The target is an N-acetyltransferase domain-containing protein from Microbacterium, possibly just one domain of it.

Target sequence: MPAGSPDCARSPTRVPAAPGAPERTYPVGVTELRFTNEADASRYTLYRGDDLVGVLDYRDDGRTVAMTRAYTVPTFRGHGYAGDLVSRAVGELEQRGDRGVIPVCWYVADWFEANPAHRGLLKRTA

The starting binder is a 70-residue minibinder: QNYIEEDFREQAEIAKEELVDNPDLLRSPEKVRKFLRYLKRMARLTESPEVKKQFDENIKKAEKLLASFQ

Predicted structure:
């Protein structure tokens, strides 16, 4: 896929501190993804094993979650992880049912275009 | 604190650059239509008249780009 695809890979304005993880070979196959809401940092994160894969930054005002930036760690780009992270974040918000979403980041907006069953979140303000 | 309006402002600046440099937008009318829907949504949601004006300018650029494919 062309540059500018879903990972929002341009120079990010906020990048989490790289964890002090040991050097690893690139993962192949079966390591389970761990999805976390780091509310103190206002971001969702996706890990593959101990490796941070990507983050989805947000602002939550108690009624609306504005998804402001998606970032995939460069070595993990091109594998669909940014979309997976958005999907898991949207799923969590739908399960809770108490927030709407503003897709401030264009990548997230495009995700909703490709996943129209979830559009109900875009119209909520409560 | 109105921190979300700073995020809207930043995204308006990014969108301006995307409309000049993003090959996916410059080559695909369907992607421009999706981007135009996004820009219109942002313009409706911001409470800042200045930021709304920035999104309205981006909307005009996106409409011009879309017309260039036809």
């Amino acid at each position: 896929m062309p540059a500018g695809s879903p990972d929002c890979a341009r120079s990010p304005t906020r990048v989490p501190a790289a964890p002090g993880a040991p050097e690893r070979t690139y993962p192949v196959g079966v390591t389970e993804l761990r999805f976390t809401n780091e509310a103190d940092a206002s971001r969702y994160t996706l890990y593959r094993g101990d490796d941070l894969v990507g983050v989805l930054d947000y602002r939550d005002d108690g009624r609306t979650v504005a998804m402001t930036r998606a970032y995939t760690v460069p070595t993990f780009r091109g594998h669909g992880y940014a979309g997976d992270l958005v999907s898991r974040a949207v799923g969590e918000l739908e399960q809770r049912g108490d927030r709407g979403v503003i897709p401030v980041c264009w990548y997230v907006a495009d995700w909703f275009e490709a996943n129209p069953a979830h559009r109900g979140l875009l119209k909520r303000t409560a | 604190q109105n921190y979300i309006e700073e995020d809207f402002r930043e995204q308006a600046e990014i969108a301006k650059e995307e409309l000049v440099d993003n090959p996916d937008l410059l080559r695909s009318p369907e992607k421009v239509r999706k981007f135009l829907r996004y820009l219109k949504r942002m313009a409706r949601l911001t409470e800042s008249p200045e930021v709304k004006k920035q999104f309205d300018e981006n909307i005009k650029k996106a409409e011009k780009l879309l017309a260039s494919f036809q």

The site runs from the target's strand residues Arg59, Ala66, Thr68, Ile102 and Pro103, through Val104 in a loop, to a helix carrying Trp106, Ala109, Asp110 and Glu113. The binder meets it with helices 1 and 3. All structures and binding outcomes here are computed, and none has been measured. Each step makes one substitution in the baseline, meaning the best design so far.

## Step 1: L45I

The binder's Leu45, in helix 3, rests against the target's Ile102. With L45I, predicted association is on par with the baseline, which stays. Ile45 reaches the same partner, although the binder's Arg41 loses touch with the target's Pro103. Either aliphatic shape seems adequate here.

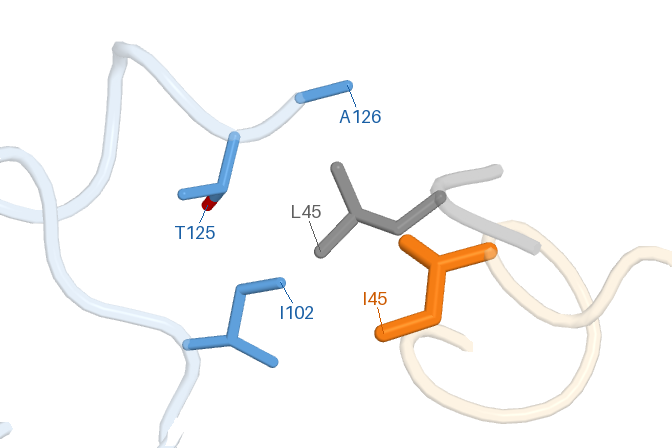
L45I near the target's Ile102, Thr125 and Ala126, with the old side chain gray, the new one orange and target residues blue. Throughout, dashed lines are the polar contacts of just the one model drawn; the discussion ignores those that don't recur across predictions.

## Step 2: P23A

The binder's Pro23 sits in helix 2 and has no consistent target contact. Predicted binding after P23A is about the same, so proline stays. Ala23 also finds no partner, which probably explains the tolerance. The binder does reposition, and its Lys34 gains a salt bridge to the target's Asp110, without evident benefit.

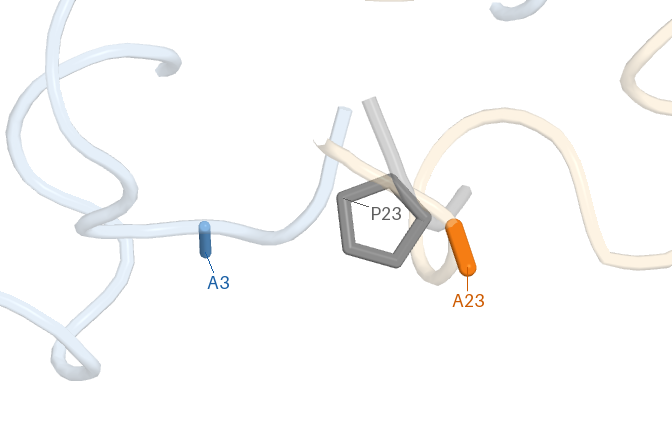
P23A with the target's Ala3.

## Step 3: I4V

The binder's Ile4, in helix 1, leans on the target's Ala66. The computed verdict on I4V is little change, and the baseline stands. The shorter valine only grazes the target's Arg59 and Ala66, while the Lys34 bridge to Asp110 appears again. Close packing at position 4 may count for little.

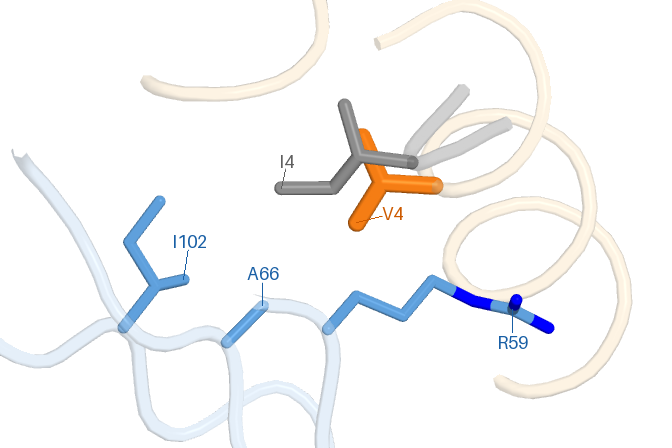
I4V with the target's Arg59, Ala66 and Ile102.

## Step 4: E10A

The binder's Glu10, in helix 1, has no regular partner on the target. E10A leaves predicted affinity roughly as is and is not adopted. The binder sits somewhat differently, but Ala10 stays out of contact too, suggesting that this charge contributes little.

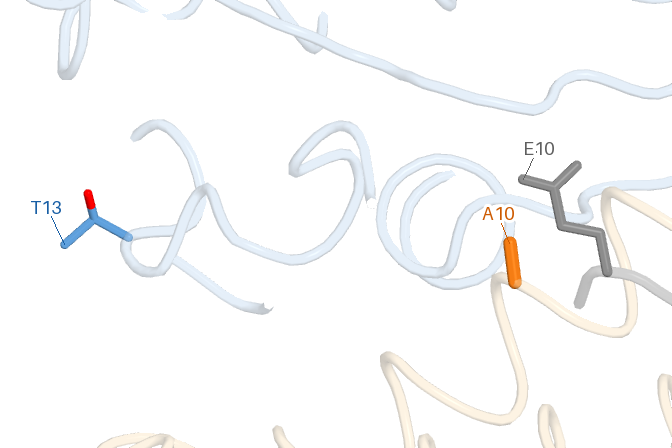
E10A with the target's Thr13.

## Step 5: Q11L

The binder's Gln11 lies against the target's Val104 from helix 1. Q11L greatly weakens predicted binding and is dropped. The binder can no longer be placed with confidence, so there are no new contacts to interpret. Leucine might look a natural partner for valine, but its branched shape or lack of a polar group may not suit this spot.

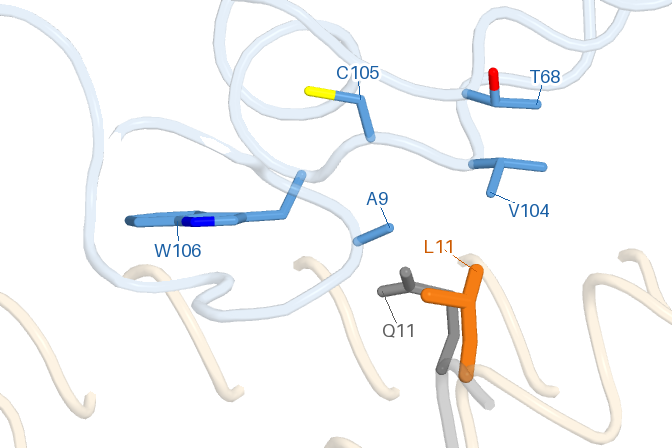
Q11L with the target's Ala9, Thr68, Val104, Cys105 and Trp106.

## Step 6: Y38L

The binder's Tyr38, in helix 3, hydrogen bonds to the backbone of the target's Val104 and touches Val104, Trp106 and Ala109. With Y38L, predicted association is less favorable than the baseline's, so tyrosine stays.

Leu38 touches Trp106 and Asp110 in an altered pose. Helix 1 gains contacts, including a salt bridge from Glu5 to the target's Arg124, but the binder's Lys34, Arg41 and Leu45 lose their hold on Glu113, Pro103 and Ile102 respectively. Tyrosine's ring and hydroxyl probably help seat helix 3, and leucine supplies neither.

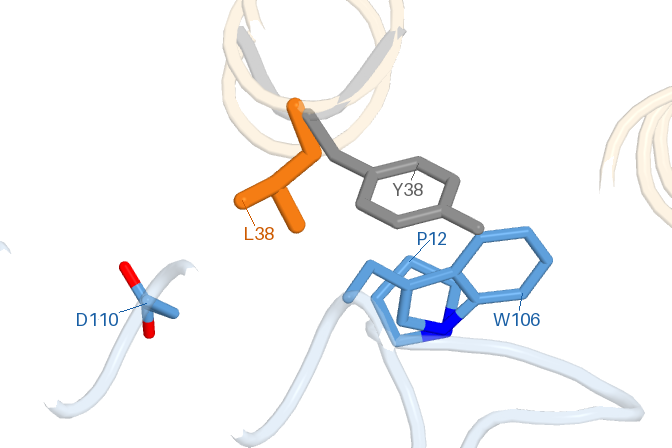
Y38L with the target's Pro12, Trp106 and Asp110, the old binder laid onto the new pose.

## Step 7: R37Q

The binder's Arg37, in helix 3, forms a salt bridge with the target's Glu113. Predicted binding after R37Q is much reduced, and the substitution is discarded. Gln37 has no lasting contact, the binder moves, and the same three helix 3 contacts disappear as in step 6. A shorter, neutral side chain apparently cannot replace the charge pair.

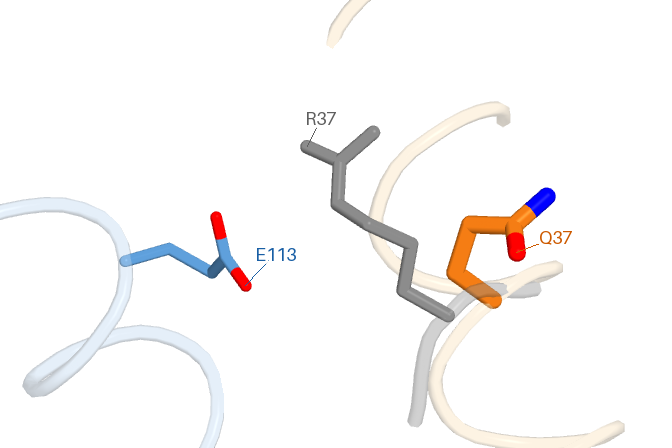
R37Q with the target's Glu113.

## Step 8: F35Y

The binder's Phe35, in helix 3, sits against the target's Trp106. The computed verdict on F35Y is an improvement, and it becomes the baseline. Tyr35 keeps the aromatic contact, the pose adjusts, and the binder's Lys34 pairs with the target's Asp110. That bridge also appeared in steps 2 and 3 without a gain, and no hydrogen bond shows up for the new hydroxyl, so the contacts do not fully explain the result.

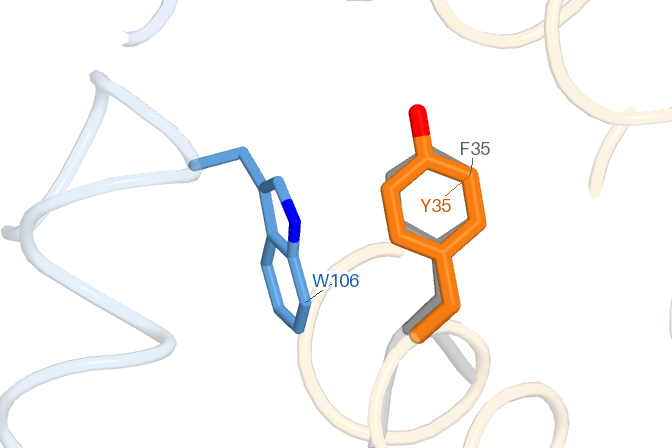
F35Y with the target's Trp106.

## Step 9: E17D

The binder's Glu17, in helix 1, makes no persistent target contact. E17D leaves predicted affinity about where it is, so the F35Y baseline stays. Asp17 does form a salt bridge with the target's Arg10. Perhaps this peripheral charge pair barely repays the cost of displacing water.

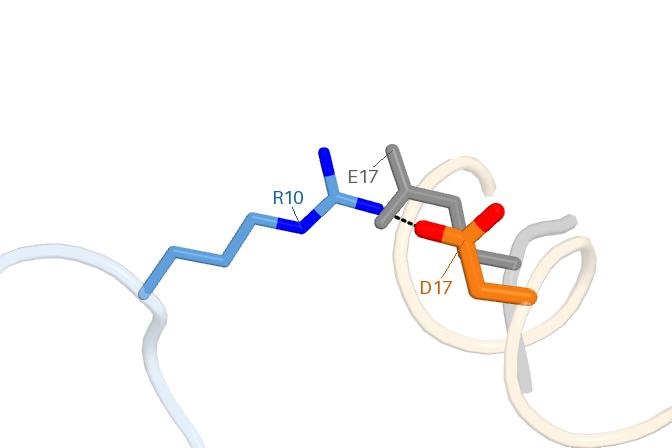
E17D with the target's Arg10.

## Step 10: Q11T

In this baseline, the binder's Gln11 touches the target's Val104 and hydrogen bonds to the backbone of Cys8. Q11T leaves predicted binding essentially unchanged and is not kept.

Thr11 only brushes Val104 and lacks that hydrogen bond, and the binder's Phe8 also loses Val104. Meanwhile its Tyr38 gains contact with Cys105 and a hydrogen bond to the Trp106 backbone, which may compensate. Taken with step 5, this suggests that polar side chains suit position 11 better than leucine does, even when shorter.

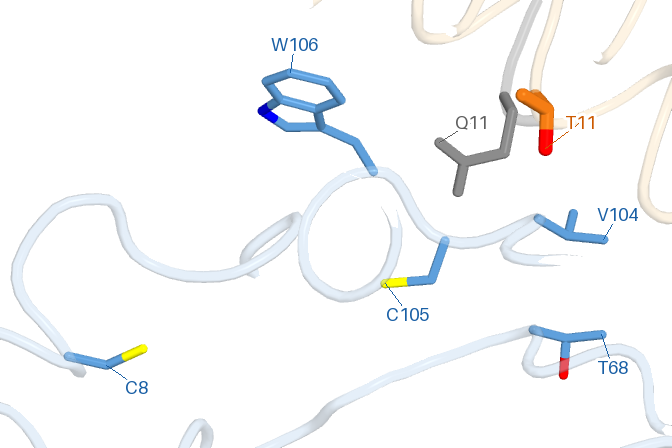
Q11T with the target's Cys8, Thr68, Val104, Cys105 and Trp106.

## Step 11: I4Y

The binder's Ile4 still rests on the target's Ala66. With I4Y, predicted association roughly matches the baseline, so isoleucine stays. Tyr4 covers Arg59 and Ala66 and hydrogen bonds to Asp61. Elsewhere, the binder's Phe8 reaches Ile102, its Glu10 pairs with Arg69 and its Leu45 meets Thr125. These additions bring no clear gain, and since valine also works, position 4 looks permissive.

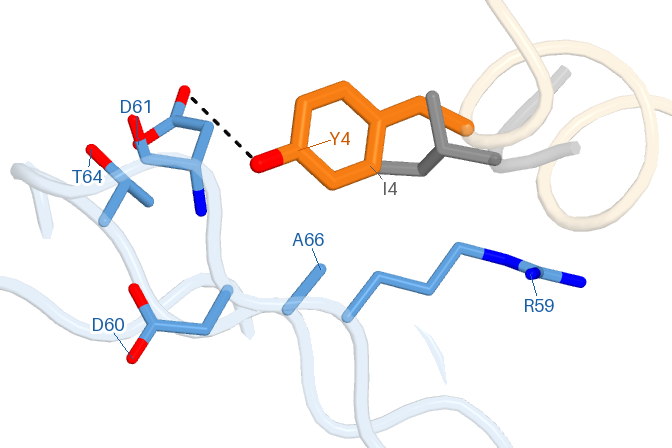
I4Y with the target's Arg59, Asp60, Asp61, Thr64 and Ala66.

## Step 12: M42F

The binder's Met42, in helix 3, lightly touches the target's Pro103 and Val104. Predicted binding after M42F falls sharply, and methionine is retained. Phe42 presses against Ile102 and Val104, and the binder shifts. Its Phe8 gains Ile102 and its Leu45 gains Lys123, but its Asp7 loses Thr68. The rigid ring may be too bulky to let both helices settle.

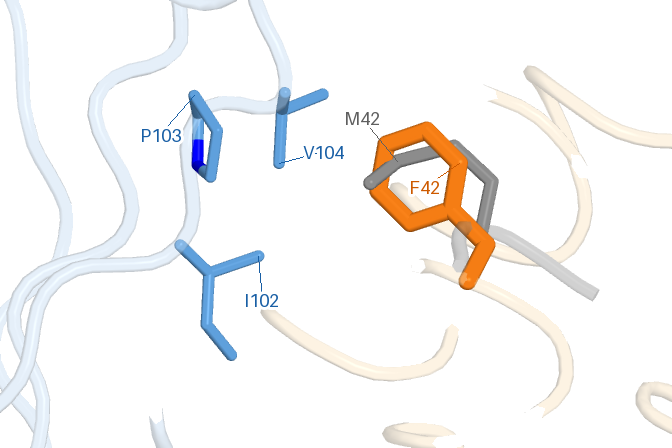
M42F with the target's Ile102, Pro103 and Val104.

## Step 13: R37P

The binder's Arg37 is still paired with the target's Glu113. The computed verdict on R37P is far worse binding, so it is set aside. Pro37 has no regular partner, the pose changes, and the binder's Lys34 also loses Glu113. Proline may distort helix 3, but since glutamine also fares badly, the missing salt bridge is the likely common cause.

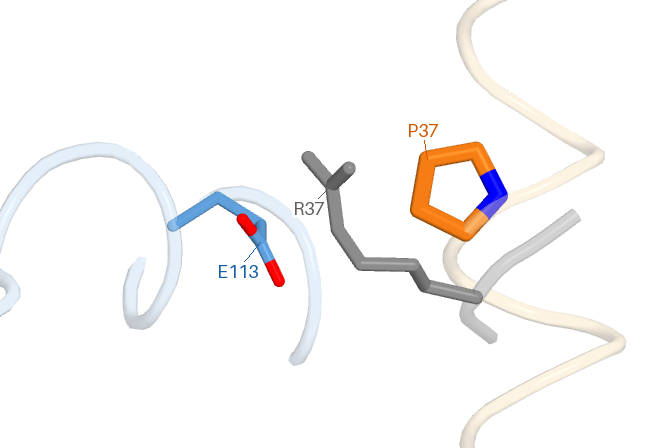
R37P with the target's Glu113.

## Step 14: Y38E

Here the binder's Tyr38 bonds to the target's Val104 backbone and contacts Trp106 and Ala109. Y38E severely weakens predicted affinity and is rejected.

Of those partners, Glu38 keeps only Trp106. The binder moves, bringing its Ile4 against Asp61, Thr64 and Ile102, while its Asp7 loses Thr68, Gln11 loses Val104 and Lys34 loses the Asp110 bridge. Like leucine, glutamate lacks the ring and hydroxyl. It also puts negative charge on a largely nonpolar patch near Asp110, plausibly adding to the damage.

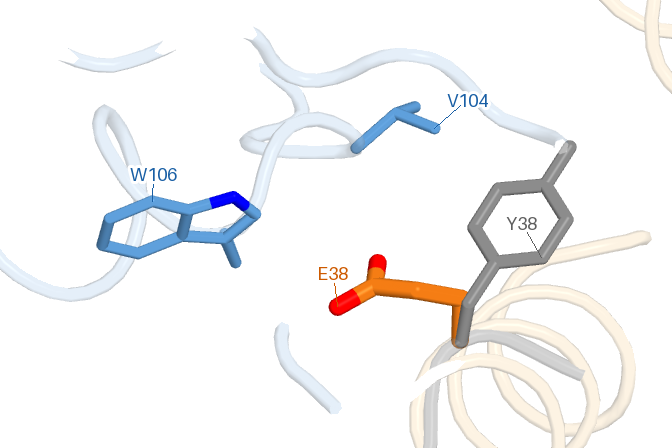
Y38E with the target's Val104 and Trp106, the old binder laid onto the new pose.

## Step 15: N22G

The binder's Asn22 lies in a loop and does not reliably touch the target. N22G makes little difference to predicted binding, and the baseline holds. Gly22 has no partner either, so this side chain seems dispensable for the interface.

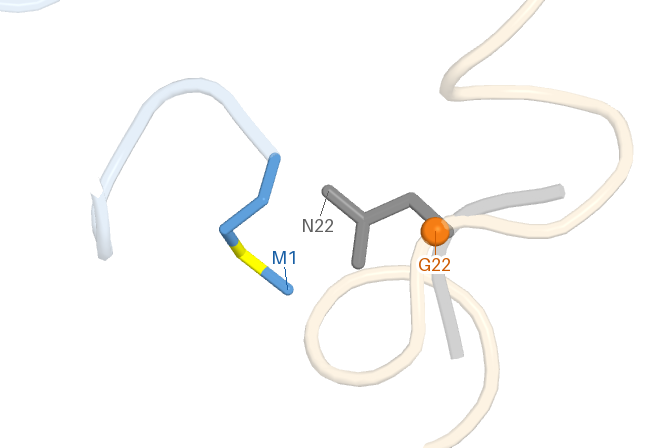
N22G with the target's Met1.

## Step 16: M42L

The binder's Met42 again starts with only light contact to the target's Pro103 and Val104. With M42L, predicted association is favored over the baseline, so it is carried forward alongside F35Y.

Leu42 itself only skims Ile102, Pro103 and Val104. The gains are elsewhere: the binder's Asp7 lies against Arg59, Phe8 against Ile102 and Tyr38 against Cys105. Leucine is smaller than phenylalanine and less flexible than methionine, so it may support its neighbors without crowding them.

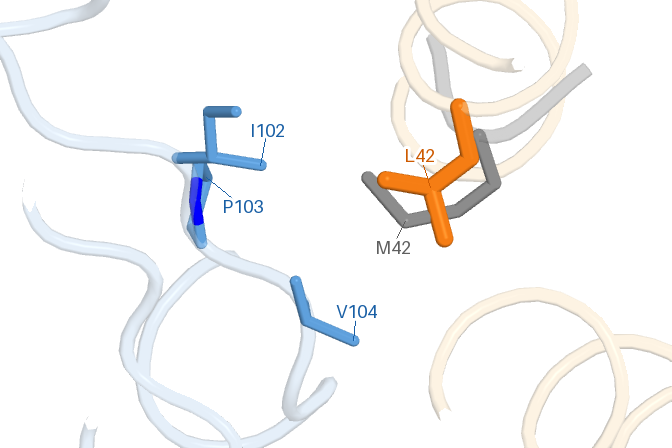
M42L with the target's Ile102, Pro103 and Val104.

## Step 17: R41H

The binder's Arg41, in helix 3, lies along the target's Pro103 and Leu122 and hydrogen bonds to the Lys123 backbone. Predicted binding after R41H is much weaker, so arginine stays. His41 retains only Pro103. The binder's Tyr38 gains a hydrogen bond to the Trp106 backbone, but its Asp7 and Phe8 lose the packing gained in step 16. Histidine is probably too short to both cover Pro103 and reach the loop beyond.

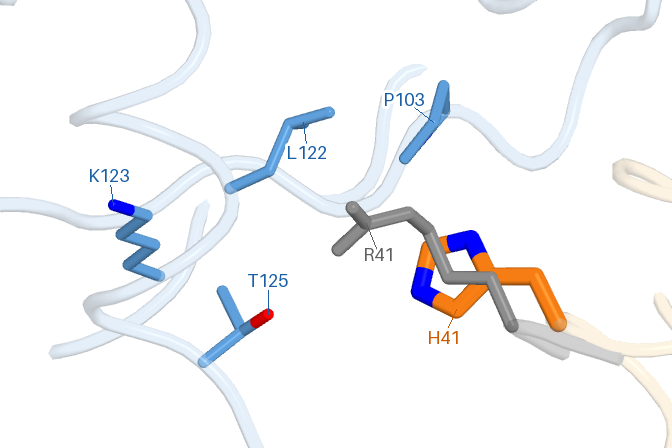
R41H with the target's Pro103, Leu122, Lys123 and Thr125.

## The resulting design

The best design carries F35Y/M42L. It has a confidently modelled interface and is predicted to bind far better than the start.

Final sequence: QNYIEEDFREQAEIAKEELVDNPDLLRSPEKVRKYLRYLKRLARLTESPEVKKQFDENIKKAEKLLASFQ

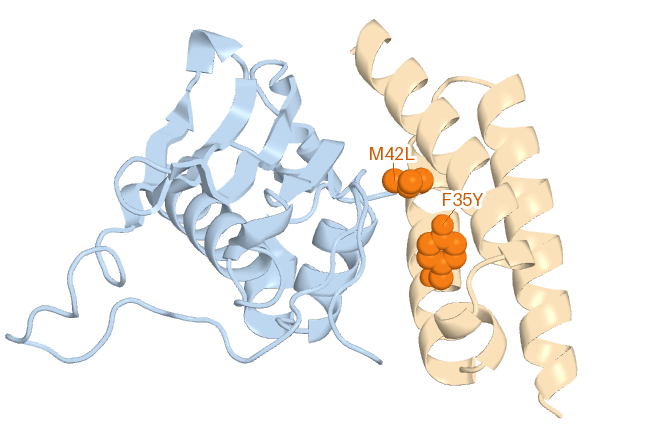
The whole final complex, with the target pale blue, the binder pale orange and the side chains that differ from the start as orange spheres.

## What this target wants

The predictions favor a binder anchored through helix 3. They favor Tyr38 for its ring against the target's Val104 to Ala109 stretch and its backbone hydrogen bond, Arg37 for its salt bridge to Glu113, and Arg41 for its reach from Pro103 to the Lys123 backbone. Around these, tyrosine beats phenylalanine at binder position 35, against Trp106, while position 42 prefers leucine and position 45 accepts leucine or isoleucine.

On helix 1, the predictions favor a polar residue, glutamine or threonine, at position 11 beside the target's Val104. The binder's Asp7 pairs with Arg59 and its Phe8 covers Ile102 and Val104, though neither was varied. Binder positions 4, 10, 17, 22 and 23 tolerate the substitutions tried.

The predictions argue against leucine at 11, glutamine or proline at 37, leucine or glutamate at 38, histidine at 41 and phenylalanine at 42. Extra peripheral contacts alone bring no clear predicted gain, so preserve the anchors first and then try conservative substitutions beside them.